Nanobody design against a CoA-binding domain-containing protein

The target is a CoA-binding domain-containing protein from Agaricales, possibly a single domain of it.

Target sequence: MTVTTSAMEKQEKFLASPFFAVVGVSNDESKWASKVLKWYKDRHLPVTPVHAREKEIQGMRTVRSISDLPNPSQTSISIITAPYVTLSILKQAKGLNVPAIWLQPGSEDELVIKYITENSLSDRVLYGGPCILKEGPRIVNQQLFEETYKHWAM

Starting nanobody, numbered sequentially rather than by an antibody scheme: QVQLQESGGGLVQPGGSLTLSCAASGYTFSTNVMGWFRQAPGKENEGVAAIAANSALFTYADSVKGRFTISRDNAKDTVYLRMNSLKPEDTAIYYCASSGYDYGTRKLIDYWGQGTQVTVSS

Co-folded model of the target and the binder:
């Protein structure tokens, strides 16, 4: 019997990651992906934008693909792409042992979900509606507060 | 070049009130946990209060619960400690503290202010 990790537990594990990447981002500041990248940037979370051609986005150096990340197996990935592209990225991420993946709303379809379930990725992939811009601030602030409380011995 | 500067300390009679302020610069204040510590003569440094970046979580030492209130104004990069019903045992140097993740490593980094003296005496 496989124990399924709750959506809240997956969100907490994702946001506790040492490094992050955002796939599907461009220099168009009006786009959803740019708002996600900015969220990471404003919080000083160690994030890398992934873009095949642009060398810099929001003042941060890009990599061309997730395989070019310095530490893919320690990097959790936010994906904001059309479902066909999402599927391609998930296949790469599995091969790189990416520890956690957050599909933003609109990034998955039935084929993506089928891939996740058939390849035993359900415990490390967030899909089905949760948005990091809605859920992330509360969780990150709670995690930091709890860690600081212990660190300060309060 | 992170800087935390406390102000608002002074001499006050027992039962009085005082509000400490701590102005921050050189980093993103709005994403860090802020706190107050104090050190009385001959005693160890004691955590007094802490507040989360979004003000949704906070904690107090048992000795100050109900009397002290921590708050923050992220637009002004300032954290406050309102102290009511002050007692002689609240006499201490009060330090502002900040904790957040170091960029690139995800490890906690603390910053401390210089301290401000609070003296509660007749």
């Amino acid at each position: 019997m496989t124990v399924t990790t709750s959506a809240m537990e997956k969100q907490e594990k994702f946001l506790a990651s040492p490094f992050f990447a955002v796939v599907g981002v461009s220099n168009d500041e009006s786009k959803w992906a740019s708002k996600v990248l900015k969220w990471y940037k404003d919080r000083h979370l160690p994030v890398t934008p992934v873009h095949a051609r642009e060398k810099e986005i929001q003042g941060m150096r890009t990599v061309r693909s997730i395989s070019d990340l310095p530490n893919p197996s320690q990097t959790s990935i936010s994906i904001i792409t059309a479902p066909y592209v999402t599927l391609s990225i998930l296949k790469q991420a599995k091969g790189l042992n990416v520890p956690a993946i957050w599909l933003q709303p609109g990034s998955e379809d039935e084929l993506v979900i089928k891939y996740i379930t058939e390849n035993s990725l359900s415990d490390r992939v967030l899909y089905g509606g949760p948005c990091i811009l809605k859920e992330g601030p509360r969780i990150v602030n709670q995690q930091l507060f709890e860690e600081t409380y212990k660190h300060w011995a309060m | 070049q992170v800087q935390l500067q406390e102000s608002g300390g002074g001499l006050v009679q027992p039962g009085g009130s005082l509000t400490l302020s701590c102005a921050a610069s050189g980093y993103t204040f709005s994403t860090n946990v802020m706190g107050w510590f104090r050190q009385a003569p001959g005693k160890e440094n004691e955590g007094v209060a802490a507040i989360a970046a979004n003000s949704a979580l906070f904690t107090y030492a048992d000795s100050v619960k109900g009397r002290f209130t921590i708050s923050r104004d992220n637009a002004k990069d300032t954290v406050y400690l309102r102290m009511n019903s002050l007692k002689p045992e609240d006499t201490a140097i009060y330090y502002c503290a900040s904790s957040g993740y170091d960029y690139g490593t995800r490890k906690l980094i603390d910053y401390w202010g210089q301290g401000t003296q609070v003296t509660v005496s007749s």

All structures and outcomes here are computed predictions, and none has been tested by experiment.

Step 1. The binder mutations Leu57Tyr and Phe58Glu in CDR2, with Ala97Met in CDR3, are predicted to be strongly deleterious relative to the starting design. Originally, Leu57 lies against target Gln142 and Phe145, Phe58 only grazes Phe145, and Ala97 rests on target Trp152. The model cannot place the mutant reliably, so its contacts are unknown. Larger side chains at 57 and 97 may crowd the target's aromatic rings, but no single mutation can be blamed. The starting design remains the running best.

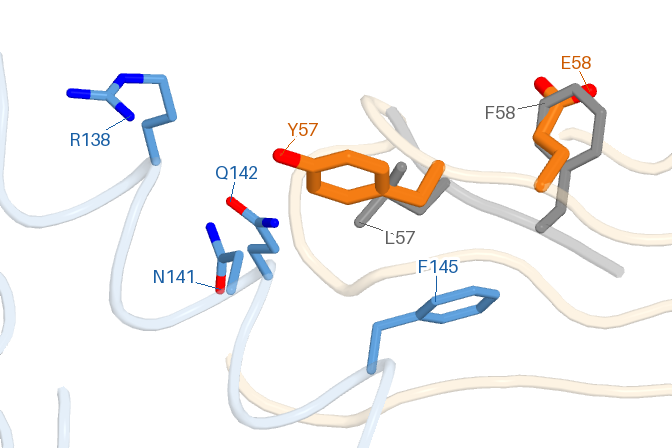
Leu57Tyr and Phe58Glu, with old side chains in gray, new ones in orange, and target Arg138, Asn141, Gln142 and Phe145 in blue. The close-ups each come from a single predicted structure, whose polar contacts are dashed; the description keeps to bonds found in a majority of the models.

Step 2. Ala53Val in CDR2, with Ser98Gly and Asp110Pro in CDR3, is heavily disfavored by the calculation. Binder Ala53 and Ser98 make only marginal contact, whereas Asp110 hydrogen bonds to target His151 and Trp152. The mutant has no dependable binding mode. Proline lacks the carboxylate and restricts the backbone, which makes it a plausible cause, though it is not tested alone. All three mutations are dropped.

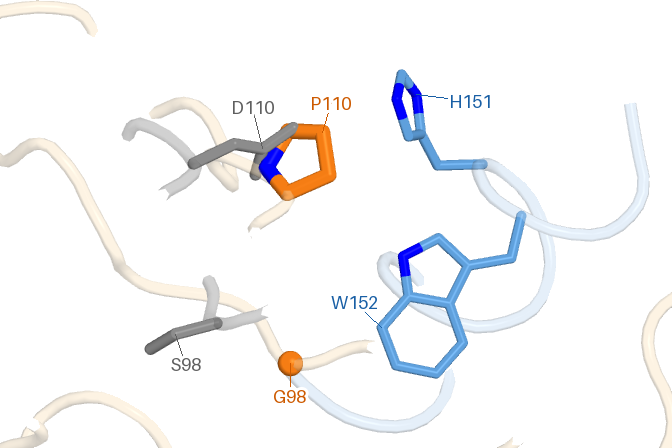
Asp110Pro and Ser98Gly, shown with target His151 and Trp152.

Step 3. With Gly35Tyr in CDR1, Leu57Gly in CDR2 and Ser98Gly in CDR3, the design underperforms in silico. The new Tyr35 reaches target Thr148, Tyr149 and Trp152 and hydrogen bonds to the Tyr149 backbone, where glycine only brushed Trp152. Gly57 gives up the leucine's contacts, and position 98 stays peripheral. The binder shifts, gaining CDR1 contacts with target Asp42 and His44, while its Val33 and Ala50 leave Trp152. The added contacts seem not to repay the lost packing, and the running best is unchanged.

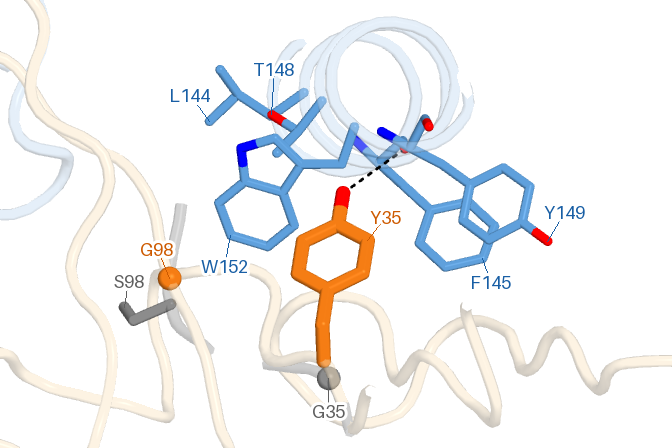
Gly35Tyr and Ser98Gly with target Thr148, Tyr149 and Trp152, the old binder overlaid on the new pose.

Step 4. Thr31Asn in CDR1, with Tyr101Met and Gly104Tyr in CDR3, is predicted to be beneficial. Asn31 keeps the threonine's contact with target Arg43 and adds a hydrogen bond to the backbone of target Asp42. Tyr104 settles against target Pro46, a common favorable pairing of rings that glycine cannot offer. Met101 loses the tyrosine's hydrogen bond to target Glu147 and most of its packing, and binder Tyr103 and Arg106 also shed some contacts. The gains at 31 and 104 probably outweigh these losses. All three mutations enter the running best.

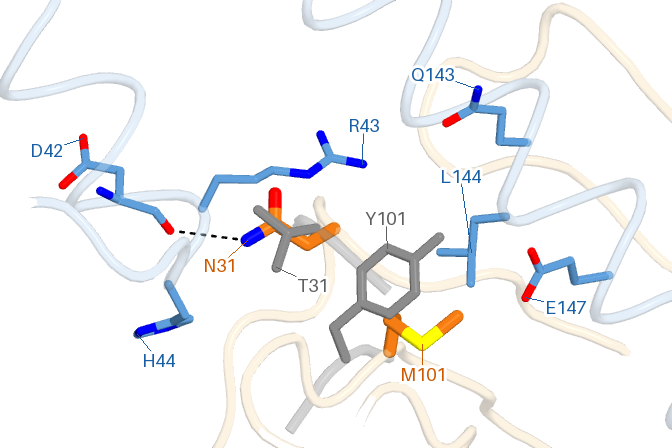
Thr31Asn and Tyr101Met, shown with target Asp42, Arg43, Leu144 and Glu147.

Step 5. Asn31Asp alone, in CDR1, makes the design far less likely to bind, by the model. The residue loses its hold on target Asp42 and Arg43 and merely skims target Leu144. Binder Tyr103 moves from target Leu45 to His44, and binder Tyr104 leaves target Pro46. Aspartate cannot donate a side-chain hydrogen bond as asparagine does, and in this design it forms no compensating salt bridge, which may explain the loss. Asn31 is retained.

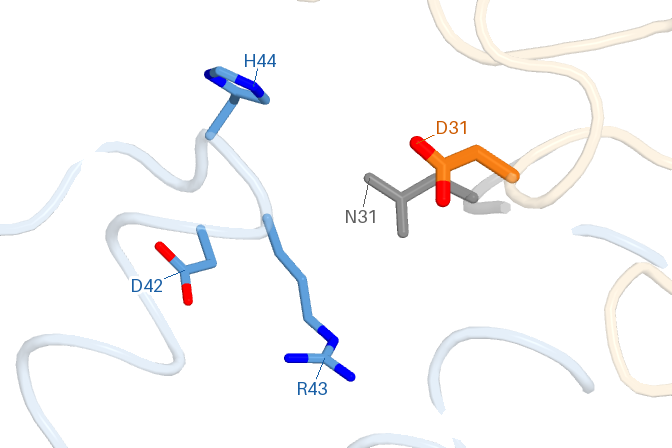
Asn31Asp, shown with target Asp42, Arg43 and His44.

Step 6. Combining Ala53Arg and Leu57Trp in CDR2 with Arg106Met in CDR3 gives a design far inferior by the score. In the running best, Arg106 hydrogen bonds to the backbone of target Ala16 and Ser17, which a methionine side chain is unlikely to do. The other two mutations add considerable bulk beside target Asn141, Gln142 and Phe145. Either effect could matter, but no trustworthy complex is available to inspect. The set is discarded.

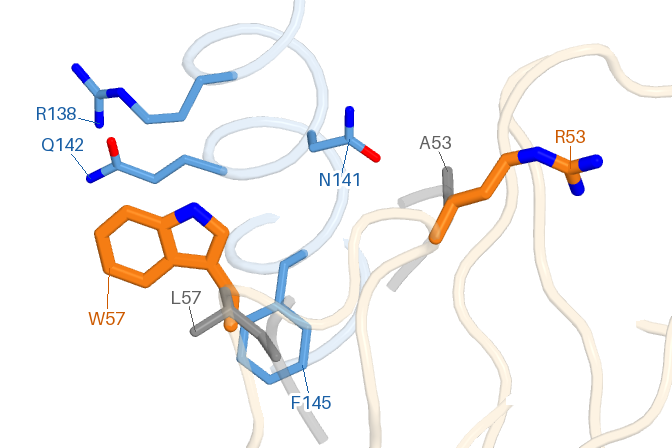
Leu57Trp and Ala53Arg, shown with target Arg138, Asn141, Gln142 and Phe145.

Step 7. Val33Asn in CDR1, Ile51Tyr in CDR2 and Asp110Trp in CDR3 together underperform severely in silico. Val33 normally nests among target Leu144, Phe145, Thr148 and Trp152, a largely nonpolar patch that should suit an amide poorly. Ile51 hardly meets the target, while Trp110 puts a large ring in place of the polar partner of target His151. The mutant's placement is too uncertain to confirm either explanation, and nothing is kept.

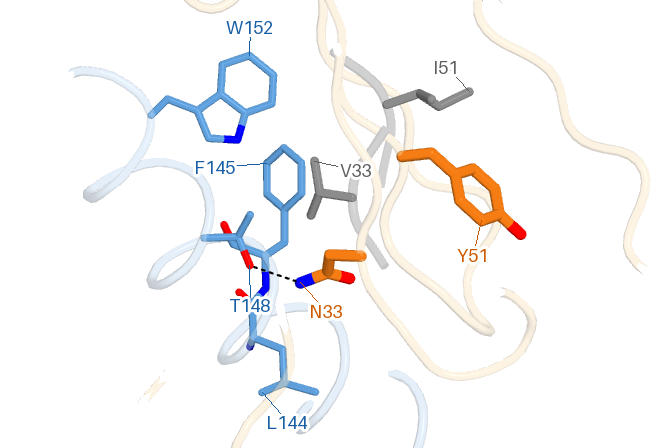
Val33Asn and Ile51Tyr, shown with target Leu144, Phe145, Thr148 and Trp152.

Step 8. Asn31Gln in CDR1, Phe58Val in CDR2 and Asp110Ser in CDR3 are strongly disfavored by the calculation. Gln31 reproduces the asparagine's contacts, and position 58 remains marginal. Ser110 still hydrogen bonds to target Trp152 but no longer engages target His151. Binder Ala50 also leaves Trp152, while binder Ser99 gains a hydrogen bond to target Thr148. Losing His151 is a likely contributor, although the mutations are not separated. The step 4 design stands.

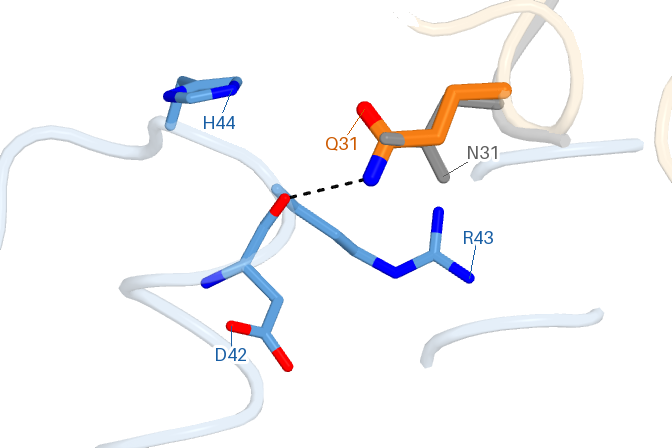
Asn31Gln, shown with target Asp42, Arg43 and His44.

Step 9. Thr28Ala in CDR1 is predicted to be neutral. In the running best, Thr28 makes only glancing contact with target His44, and alanine makes no persistent contact at all. The hydrogen bond to His44 seen in the starting design is already absent, so there appears to be little to lose. Thr28 stays.

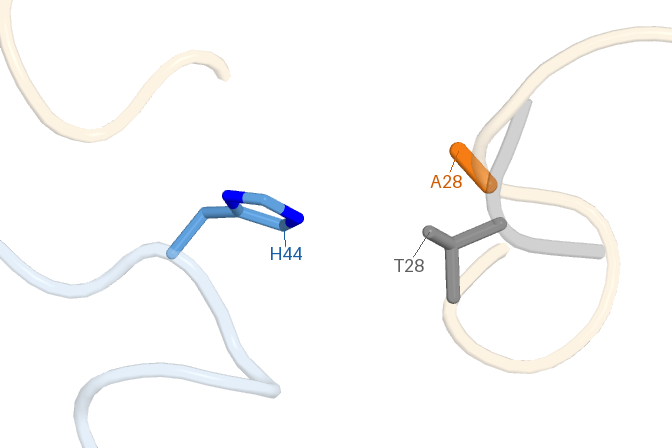
Thr28Ala, shown with target His44.

Step 10. Asn54Asp in CDR2 outperforms the running best in silico. Both side chains lie against target Asn141, but aspartate also hydrogen bonds to it, and neighboring binder Ala53 now packs there too. A carboxylate is a strong acceptor for an amide, and the positive charge of nearby target Arg138 might help, though no salt bridge is modelled. Asp54 is carried forward.

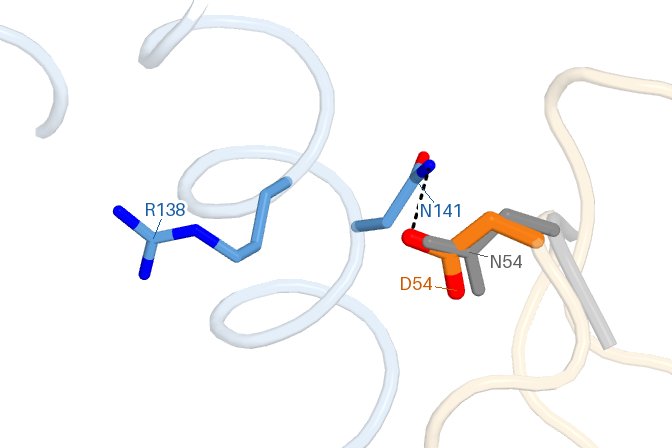
Asn54Asp, shown with target Arg138 and Asn141.

Step 11. Asn31Asp in CDR1, Phe58Thr in CDR2 and Leu108Phe in CDR3 are together favored by the calculation. Asn31 by now hydrogen bonds to target Arg43, and Asp31 engages that residue through a salt bridge and a backbone hydrogen bond. Phe108 keeps the leucine's contacts with target Glu147 and His151 and extends to Thr148, while Thr58 stays peripheral. Binder Arg106 gains a salt bridge with Glu147, although hydrogen bonds from binder Asp54 and Asp110 to target Asn141 and Trp152, respectively, are lost. The contrast with step 5 suggests that Asp31 is useful only when the rest of the binder lets it pair with Arg43. All three mutations join the running best.

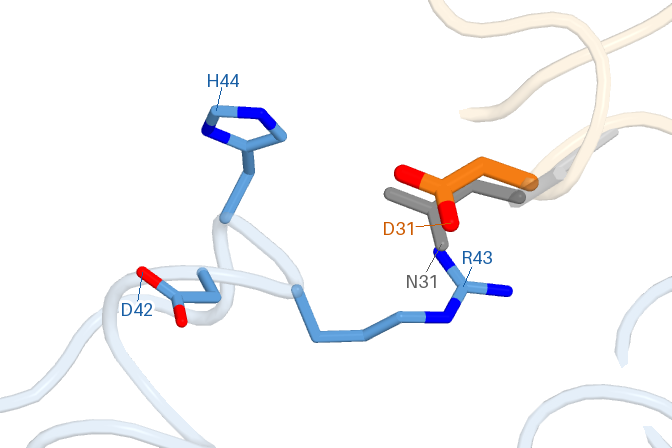
Asn31Asp, shown with target Asp42, Arg43 and His44.

Step 12. Asp54Glu in CDR2 is inferior by the score. The charge is the same, but the longer side chain only grazes target Asn141, where aspartate sits closely. Binder Ala50 also loses its contact with target Trp152. Side-chain length therefore seems to matter here, with negative charge alone being insufficient. Asp54 is retained.

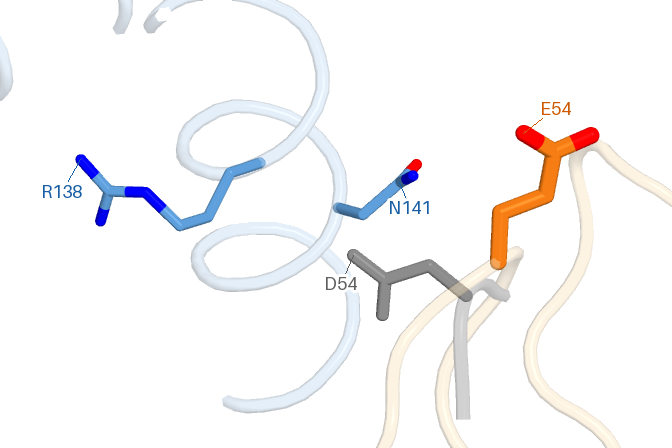
Asp54Glu, shown with target Arg138 and Asn141.

Step 13. Ala52Ser, Ala53Val and Ser55Gly, all in CDR2, leave the design less likely to bind, by the model. Local contacts do not explain this: position 52 still meets target Phe145, 53 still meets target Asn141, and 55 has no lasting partner. Elsewhere, binder Ala50 gains contact with Phe145, but binder Asp31 loses its interactions with target Arg43, including the salt bridge. The cost may thus arise indirectly in CDR1. None of the mutations is kept.

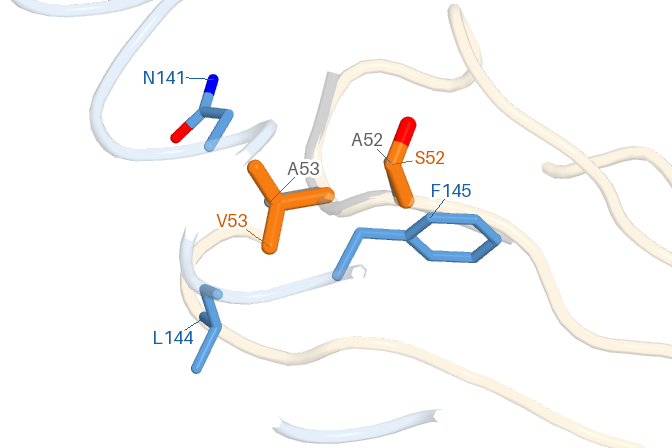
Ala53Val and Ala52Ser, shown with target Asn141, Leu144 and Phe145.

Step 14. Asp31Thr in CDR1, with Tyr103Phe and Phe108Leu in CDR3, is predicted to be highly deleterious. Thr31 cannot form the salt bridge with target Arg43, and Leu108 falls short of target Thr148. Phe103 contacts target His44 instead of Leu45 and Pro46. Binder Tyr104 also leaves Pro46, and binder Arg106 trades its salt bridge with target Glu147 for contact with that proline. Hydrogen bonds from binder Asp54 and Asp110 return, but apparently cannot offset the lost ion pairs and packing. The running best is unchanged.

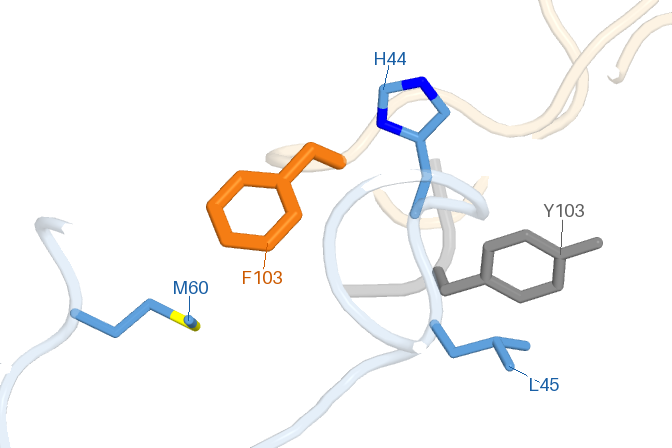
Tyr103Phe with target His44, Leu45 and Met60, the old binder overlaid on the new pose.

Step 15. Ala52Val in CDR2, with Ser99His and Gly100Lys in CDR3, underperforms by a wide margin in silico. The original residues are all small: Ala52 lies against target Phe145, Ser99 against target Thr148 and Trp152, and Gly100 just reaches target Leu144. The model finds no convincing arrangement for the mutant. Crowding against the target helix is a reasonable inference, and the mutations are dropped.

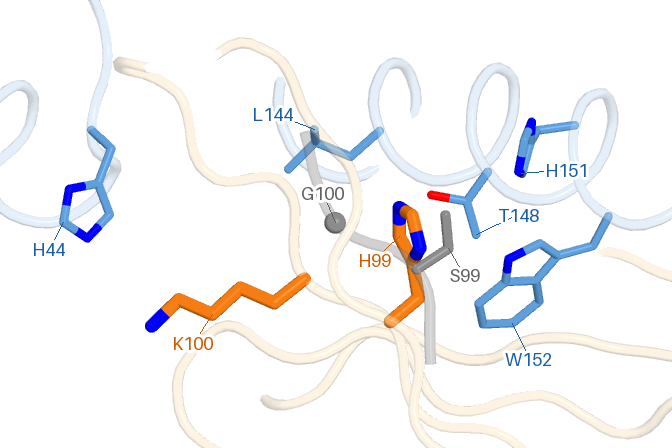
Ser99His and Gly100Lys, shown with target Leu144, Thr148, His151 and Trp152.

The best design overall comes from step 11 and carries Thr31Asp, Asn54Asp, Phe58Thr, Tyr101Met, Gly104Tyr and Leu108Phe. It is far superior to the start by the score, and its interface is predicted with confidence.

Final sequence: QVQLQESGGGLVQPGGSLTLSCAASGYTFSDNVMGWFRQAPGKENEGVAAIAADSALTTYADSVKGRFTISRDNAKDTVYLRMNSLKPEDTAIYYCASSGMDYYTRKFIDYWGQGTQVTVSS

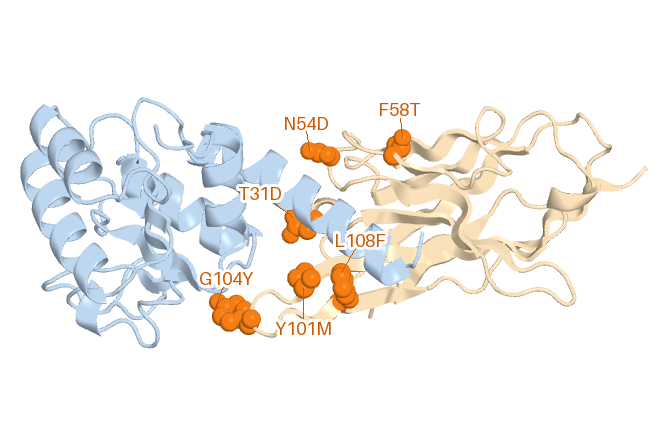
The whole final complex, with the target in pale blue, the binder in pale orange and side chains that differ from the start as orange spheres.

The predictions favor a close, largely nonpolar fit along the target helix from Asn141 to Trp152. Compact binder residues Val33, Ala50, Ala52, Ala97 and Ser99, together with Phe37, Leu57 and Thr59, accommodate target Phe145 and Trp152. At the ends of this stretch, the model favors a short carboxylate at binder 54 beside target Asn141, the only gain isolated by a single mutation, and aspartate at binder 110 beside target His151.

Around that core, the favored binder has tyrosines at 103 and 104 over the target's Leu45–Pro46 loop, an aromatic ring at 108 on the helix, and salt bridges from Asp31 to target Arg43 and from Arg106 to target Glu147. These preferences come mostly from combined mutations, and Asp31 is disfavored where its salt bridge does not form. Binder positions 28, 58 and 101 end up making little direct contact.

The calculations argue against lengthening binder Asp54. With less certainty about individual causes, they also disfavor adding bulk at the small residues facing the helix, making Val33 polar, and replacing Leu57 or Asp110.